Mutating a nanobody against a Bacillaceae CDI immunity protein

The target is a CDI immunity protein domain-containing protein from Bacillaceae, or possibly one domain of it: MQKIVELFHDIDCTLSPMISFYSALSDQKFLKVLHYFSEETGYGNEYYTCTFSGDLEPWEEGYVENGIEFLDGTGDTDKSVIVDYETFLTYLHKICHVYMEDHAHDKEKVMALLHKIKQNHSNED

The binder is a nanobody with this starting sequence: QLQLVETGGGLVKPGGSLRLSCVVSGFPVSDYAIAWVRQAPGKELEWVSSIISYIGLTYYEDSVKGRFTISTDNAKNTLYLQMSSLKPEDTAVYYCAREKGSGRGGGPRFDHWGQGTQVTVSS

Predicted complex (target, then binder):
Amino acid sequence: MQKIVELFHDIDCTLSPMISFYSALSDQKFLKVLHYFSEETGYGNEYYTCTFSGDLEPWEEGYVENGIEFLDGTGDTDKSVIVDYETFLTYLHKICHVYMEDHAHDKEKVMALLHKIKQNHSNED
Amino acid sequence: QLQLVETGGGLVKPGGSLRLSCVVSGFPVSDYAIAWVRQAPGKELEWVSSIISYIGLTYYEDSVKGRFTISTDNAKNTLYLQMSSLKPEDTAVYYCAREKGSGRGGGPRFDHWGQGTQVTVSS
Repeated sequence: MQKIVELFHDIDCTLSPMISFYSALSDQKFLKVLHYFSEETGYGNEYYTCTFSGDLEPWEEGYVENGIEFLDGTGDTDKSVIVDYETFLTYLHKICHVYMEDHAHDKEKVMALLHKIKQNHSNED
Repeated sequence: QLQLVETGGGLVKPGGSLRLSCVVSGFPVSDYAIAWVRQAPGKELEWVSSIISYIGLTYYEDSVKGRFTISTDNAKNTLYLQMSSLKPEDTAVYYCAREKGSGRGGGPRFDHWGQGTQVTVSS
């Protein structure tokens, strides 16, 4: 969703890898990525990845012990950010609304997926 | 135990049709991303199509778009691949598999596989 960069360009620059991930994500893949997020699993391609702690074993390169990592591999050096679940949900909620502006027919599906994603964390202390 | 069992393969002439089935036990097909993946003789595995039925989402590899249709019957916990306009290059063992995210390479990862069913397209 290319308009993500325009909507969030003035936000904390340390979040740039997360914003770039959503900006590069095609509209056709958005619901699939929400489905993966509802299973606490990530998504990636050659340029951008999102990684949950359960995606990798502790000895694997890129393992994320706590939080969710967004990696931007497009530059000469990789840039990444690890966000906590609260920050993850805050921005995901905003991104979902941006998606629904252009995809109103998906509103019920998006809201159901977002609810499940929120529930995954709300059952913790 | 999770189990996926493919059936419906066989020999068919070019231009013909086949319907593959994958009966699933141990999880509801409606709740997960499930895929068809094929392997031609001497070739690497090739993703064919995926479905996430509870959100009505289907994906197809470019060479099968318009010829193959993926679907589920959630009451029977079964995945289908309707293949039409079959070509000799569609000859392969076809597997159903459950997706579990994707890796850095951009392709889906799979955590459970069926045993496969042979499809042969030949004059």

The site includes a helical face of the target (L31, K32, H35, Y36 and E39, joined by K109 and L113), a loop from T41 to E46, and D55. The binder's CDR1 and CDR2 loops meet the helices, while CDR3 follows the target loop. Each chain is numbered sequentially, without an antibody numbering scheme.

All structures and binding outcomes here are computed predictions, not measurements. Each trial is compared with the parent sequence, the best design up to that point.

What does D31T+S102I do to the starting binder? D31 grazes target H35 and E39, while S102 rests against target Y43 and hydrogen-bonds to the backbone of G44. The variant comes out far behind in the prediction and is dropped. It has no reliable placement on the target. Losing the serine hydroxyl may be responsible, but this trial cannot separate the two mutations.

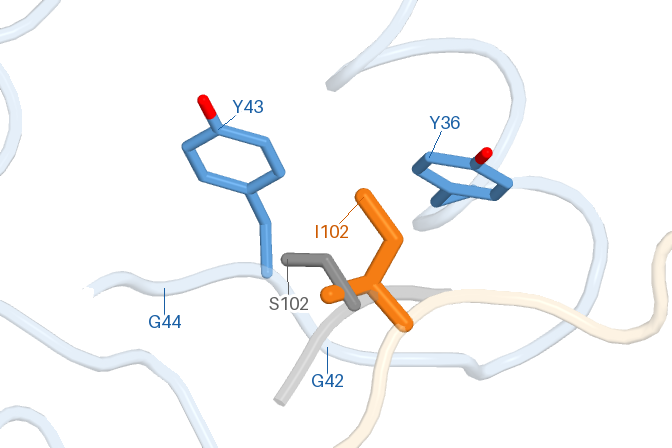
S102I is shown with the old side chain in gray, the new one in orange, and target Y36, G42, Y43 and G44 in blue. The close-ups each come from a single predicted structure, whose polar contacts are dashed; the text follows the consensus of the predictions, so the two can differ.

How does G101S fare, at a binder glycine that lightly touches target Y36, T41 and G42? The modelled interaction gets much weaker, so G101 stays. No dependable complex emerges, perhaps because CDR3 needs the small size or backbone freedom of glycine here.

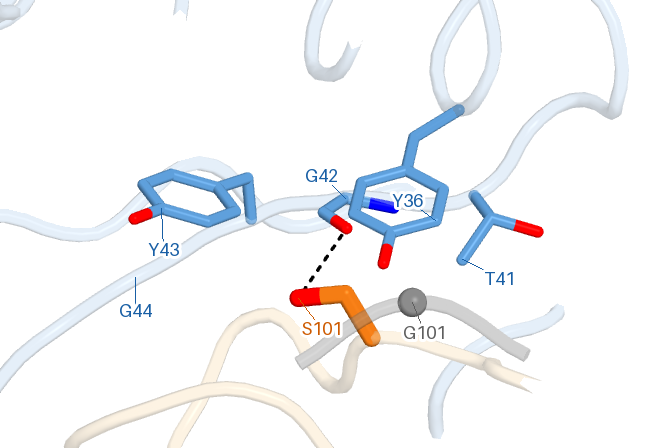
G101S appears beside target Y36 and T41 through G44.

Binder K100 lies against target T41, and G106 skims target G44 and N45. What follows from K100Q+G106S? The pair is predicted to bind worse and is discarded. Q100 only brushes target Y36 and T41, and S106 finds no lasting partner. Binder S102 gains a backbone hydrogen bond with target G42, but lost packing or loop flexibility may outweigh it.

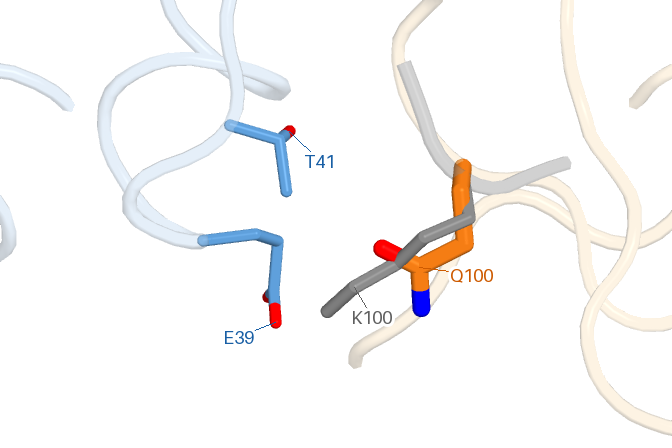
K100Q is drawn with target E39 and T41.

What happens with G103R, where the binder's glycine has only glancing contact with target G44 and N45? Predicted binding is about the same, and the parent sequence stands. The arginine touches those residues just as lightly, suggesting room for a side chain but little for it to grip. Binder S102, R104 and G105 gain hydrogen bonds to the target loop's backbone, with no evident benefit.

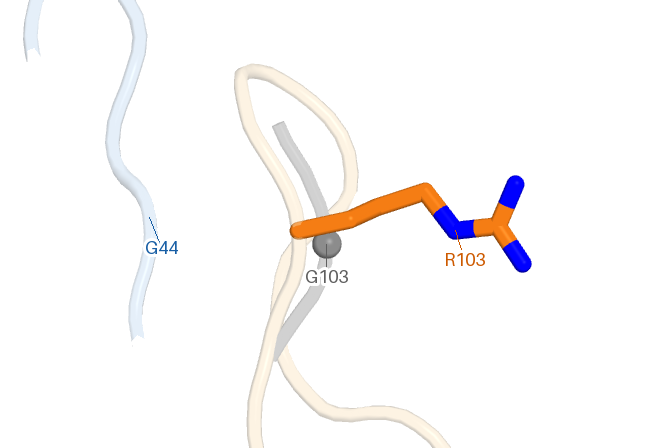
G103R is shown next to target G44.

Binder Y32 leans on target E39, and L57 on target L31 and K32. What is the effect of Y32K+L57E? The variant is predicted to bind better and becomes the parent sequence. Binder K32 forms a salt bridge with target E39, while E57 keeps the contact with target L31 and forms another with K109. Binder S102 also gains a backbone hydrogen bond with target G42. Pairing opposite charges is a plausible reason, though neither mutation can be credited alone.

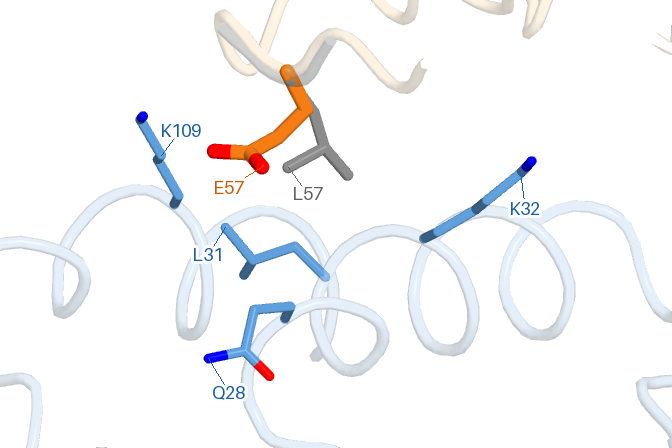
L57E sits among target Q28, L31, K32 and K109.

How does I55L+S102T compare? Binder I55 contacts target L31 and K109, with a backbone hydrogen bond to the latter, and S102 touches target Y43 and bonds to the backbones of G42 and G44. The prediction is roughly level, so the pair is not adopted. L55 keeps the old contacts and adds target L113. T102 reproduces the serine's contacts, presumably because it also carries a hydroxyl.

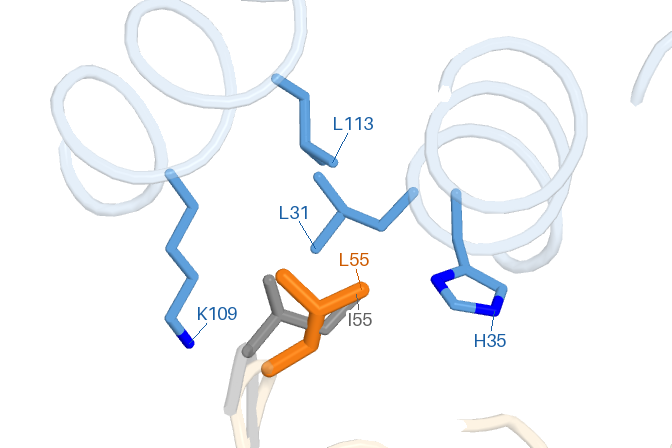
I55L is pictured with target L31, H35, K109 and L113.

Binder I52 nestles against target K32 and H35, while G103 just reaches target G44. Where does I52T+G103A land? It falls far behind in the prediction and is set aside, with no trustworthy bound arrangement. Since position 103 tolerates arginine in an earlier trial, suspicion falls on the smaller, more polar threonine at 52.

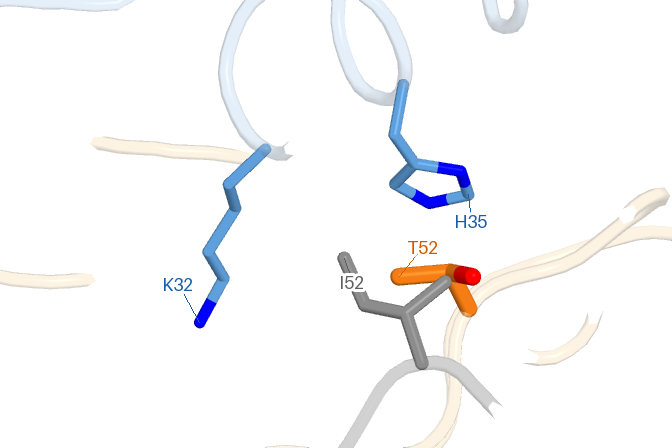
I52T is shown against target K32 and H35.

What does S102V do, given that the binder's serine touches target Y43 and hydrogen-bonds with G42 and G44? Predicted binding is much worse, and serine stays. Valine lies against target Y36 and Y43 but makes neither hydrogen bond. Elsewhere, binder I55 loses target L31, and E57 comes near the like-charged target D106. Valine is shaped much like the tolerated threonine, which points to the missing hydroxyl as the cause.

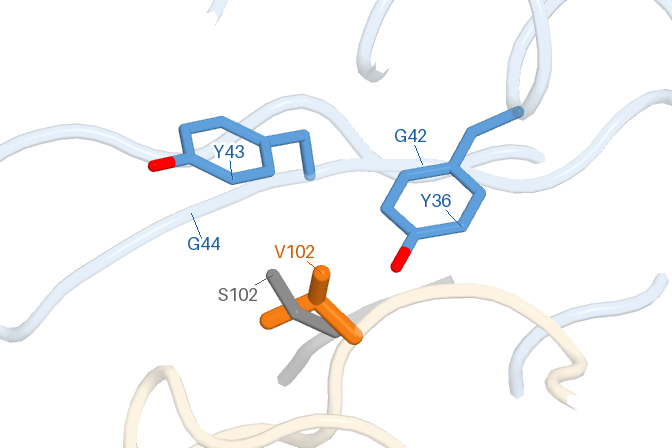
S102V appears with target Y36, G42, Y43 and G44.

Binder Y54 hydrogen-bonds to target H35 and presses against H35 and L113, while E57 touches target L31 and pairs with K109. What comes of Y54W+E57D? The modelled interaction weakens sharply, and neither mutation is kept. W54 contacts target A112 and L113 but loses H35, which binder I55 now touches. D57 hardly reaches target L31 and has no salt bridge. Tryptophan lacks the tyrosine hydroxyl and aspartate is shorter than glutamate, so either could contribute.

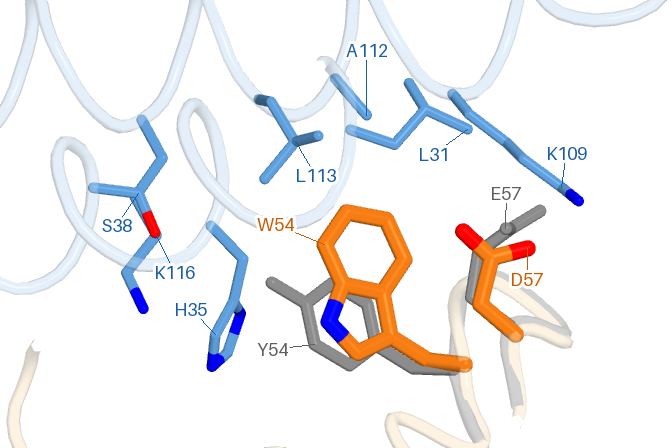
Y54W+E57D is drawn with target residues including L31, H35, K109, A112 and L113.

What about I55L alone, replacing the isoleucine that meets target L31 and K109? This variant comes out ahead in the prediction, and L55 joins the parent sequence. Leucine keeps both contacts and the backbone hydrogen bond to target K109, and also reaches L113. Branching farther from the backbone probably suits this nonpolar patch. The level result for I55L+S102T now suggests that threonine at 102 carries an offsetting cost.

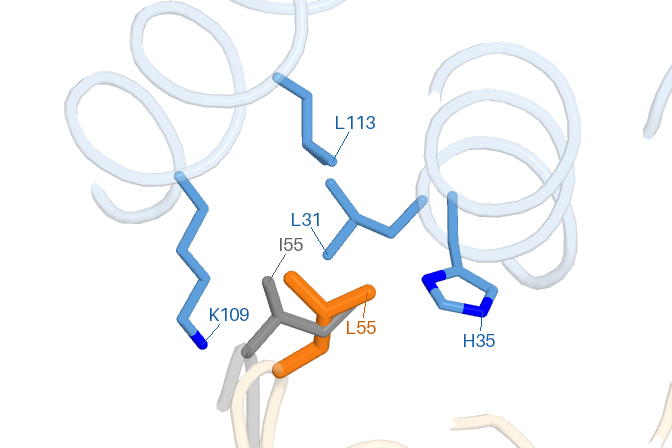
I55L is seen among target L31, H35, K109 and L113.

How does the binder respond to I52Q, at the isoleucine resting on target K32 and H35? It is predicted to bind far worse, so I52 remains. The variant cannot be placed with confidence. A flexible, polar glutamine is probably a poor substitute for compact hydrophobic packing.

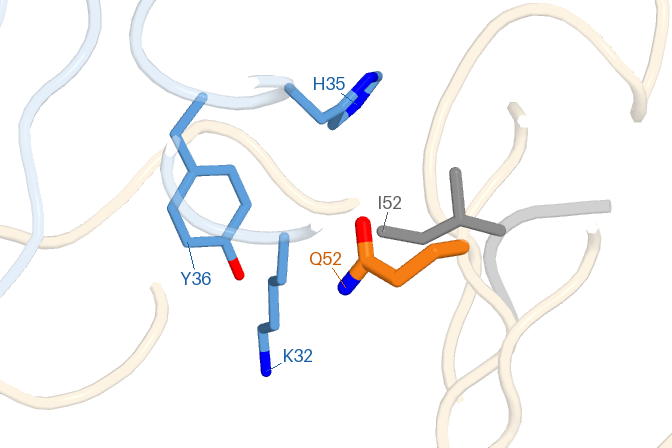
I52Q is laid onto the parent sequence's pose, beside target K32, H35 and Y36.

And what does I52F make of that same contact with target K32 and H35? The modelled interaction becomes much weaker, and the mutation is dropped. Phenylalanine touches both residues plus target Y36 and E39, but its neighbors rearrange. Binder Y54 loses its packing and hydrogen bond with target H35 and meets K116. Binder K32 loses its salt bridge to target E39, although it and A33 form new hydrogen bonds to that residue. The ring seems too bulky, adding contacts at the expense of more useful ones.

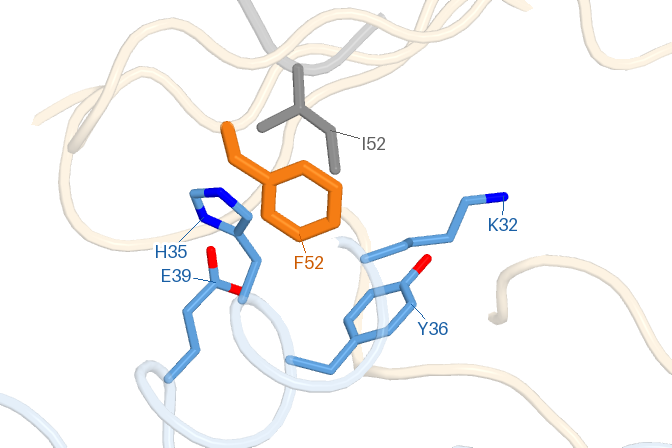
I52F is shown with target K32, H35, Y36 and E39.

In the parent sequence, binder K32 forms a salt bridge with target E39, and E57 now only rests on target L31. What does K32H+E57L change? Predicted binding hardly moves, so the parent sequence is retained. H32 hydrogen-bonds to target E39, and L57 keeps the L31 contact. Binder K100 takes over the salt bridge to E39, which may compensate for the lost lysine.

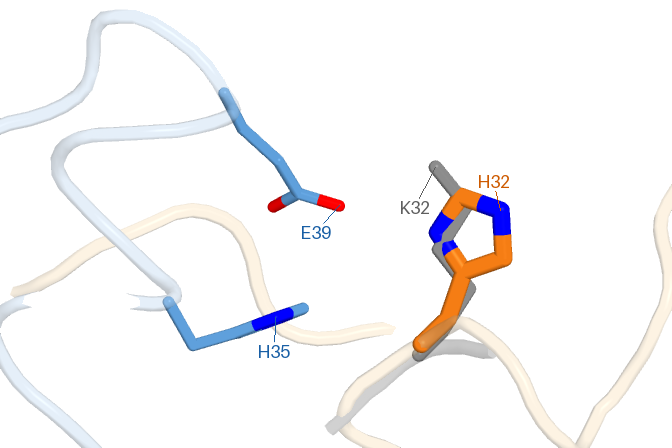
K32H appears near target H35 and E39.

How does S102I fare by itself, replacing the serine that hydrogen-bonds with target G42 and G44? It comes out far behind in the prediction and is not kept. Isoleucine lies against target Y43 and G44 and bonds to G44 through its backbone, but the G42 bond and the side-chain bond are gone. As with valine, nonpolar contact apparently cannot replace the hydroxyl.

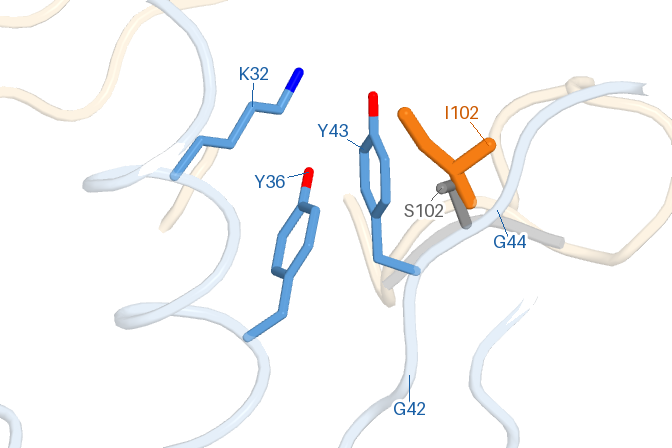
S102I is pictured with target K32, Y36, G42, Y43 and G44.

Binder G107 has no consistent target contact, and P108 only grazes target K32 and Y36. What results from G107R+P108I? The modelled interaction gets stronger, and both mutations enter the parent sequence. Their own contacts, essentially unchanged, do not explain this. However, binder S102 gains backbone hydrogen bonds with target Y43 and G44, and binder R109 gains a salt bridge with target D55. The pair may help CDR3 settle into a better-fitting shape.

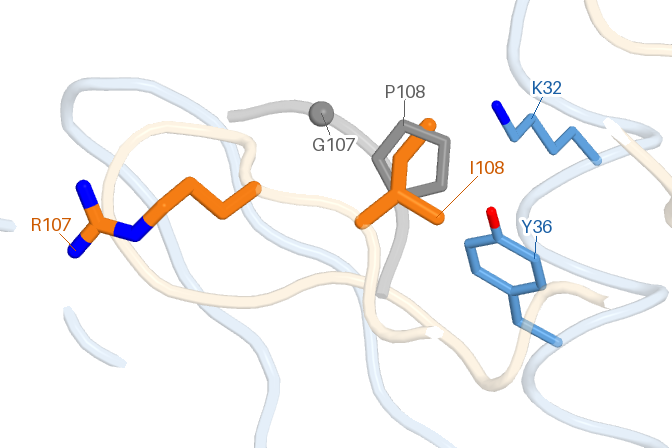
G107R+P108I is drawn beside target K32 and Y36.

What is the outcome of I52T+G103H? Binder I52 sits against target K32 and H35, and G103 brushes target G44, N45 and T49. The variant is predicted to bind much worse, leaving the parent sequence unchanged. No reliable complex forms in the model. The other results at position 52 implicate threonine, though a cost from histidine cannot be excluded.

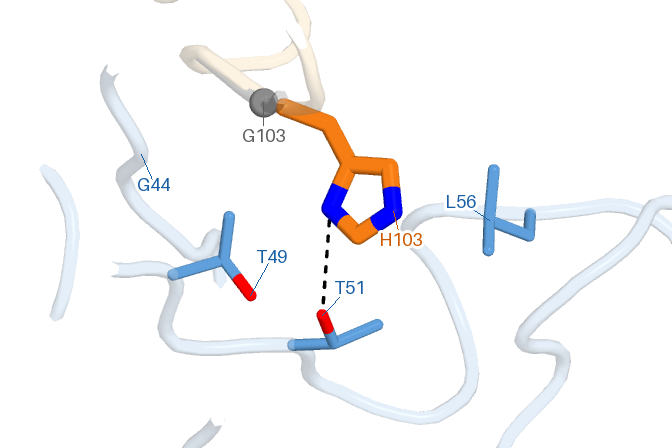
G103H is shown with target G44, T49, T51 and L56.

Binder L55 contacts target L31, K109 and L113, and its backbone hydrogen-bonds to K109. What does L55D do? It weakens the modelled interaction greatly, so leucine stays. The binder's placement becomes uncertain. Despite the nearby lysine, a short, charged side chain probably fits poorly between two target leucines.

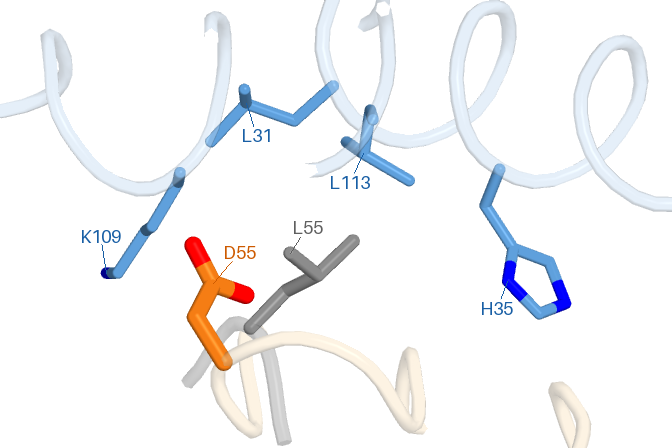
L55D is laid onto the parent sequence's pose, among target L31, H35, K109 and L113.

The best design overall carries Y32K+I55L+L57E+G107R+P108I, has a confidently modelled interface, and is predicted to bind far better than the start: QLQLVETGGGLVKPGGSLRLSCVVSGFPVSDKAIAWVRQAPGKELEWVSSIISYLGETYYEDSVKGRFTISTDNAKNTLYLQMSSLKPEDTAVYYCAREKGSGRGGRIRFDHWGQGTQVTVSS

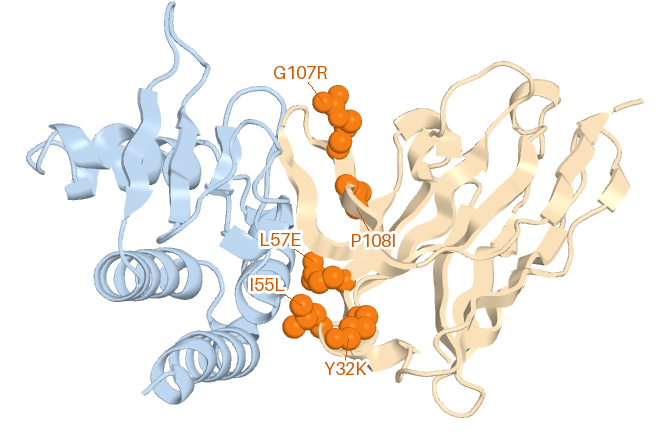
The final complex shows the target in pale blue and the binder in pale orange, with mutated side chains as orange spheres.

On the target's helical face, the predictions favor closely fitted hydrophobic side chains: binder I52 against target K32 and H35, and L55 against target L31, K109 and L113. Binder Y54 adds packing and a hydrogen bond to target H35. A positive partner for target E39, such as binder K32, also appears useful, while position 57 can contact target L31 with either glutamate or leucine.

Along the target loop, the predictions favor glycine at binder position 101 and a small hydroxyl side chain at 102, preferably serine, to bond with the target backbone. Binder E99, K100 and R109 support this region through target Y36, T41 and D55, respectively, and the binder pair R107 and I108 seems to help indirectly. The predictions disfavor polar or bulky replacements at 52, aspartate at 55, serine at 101, valine or isoleucine at 102, and the pairs Y54W+E57D and K100Q+G106S.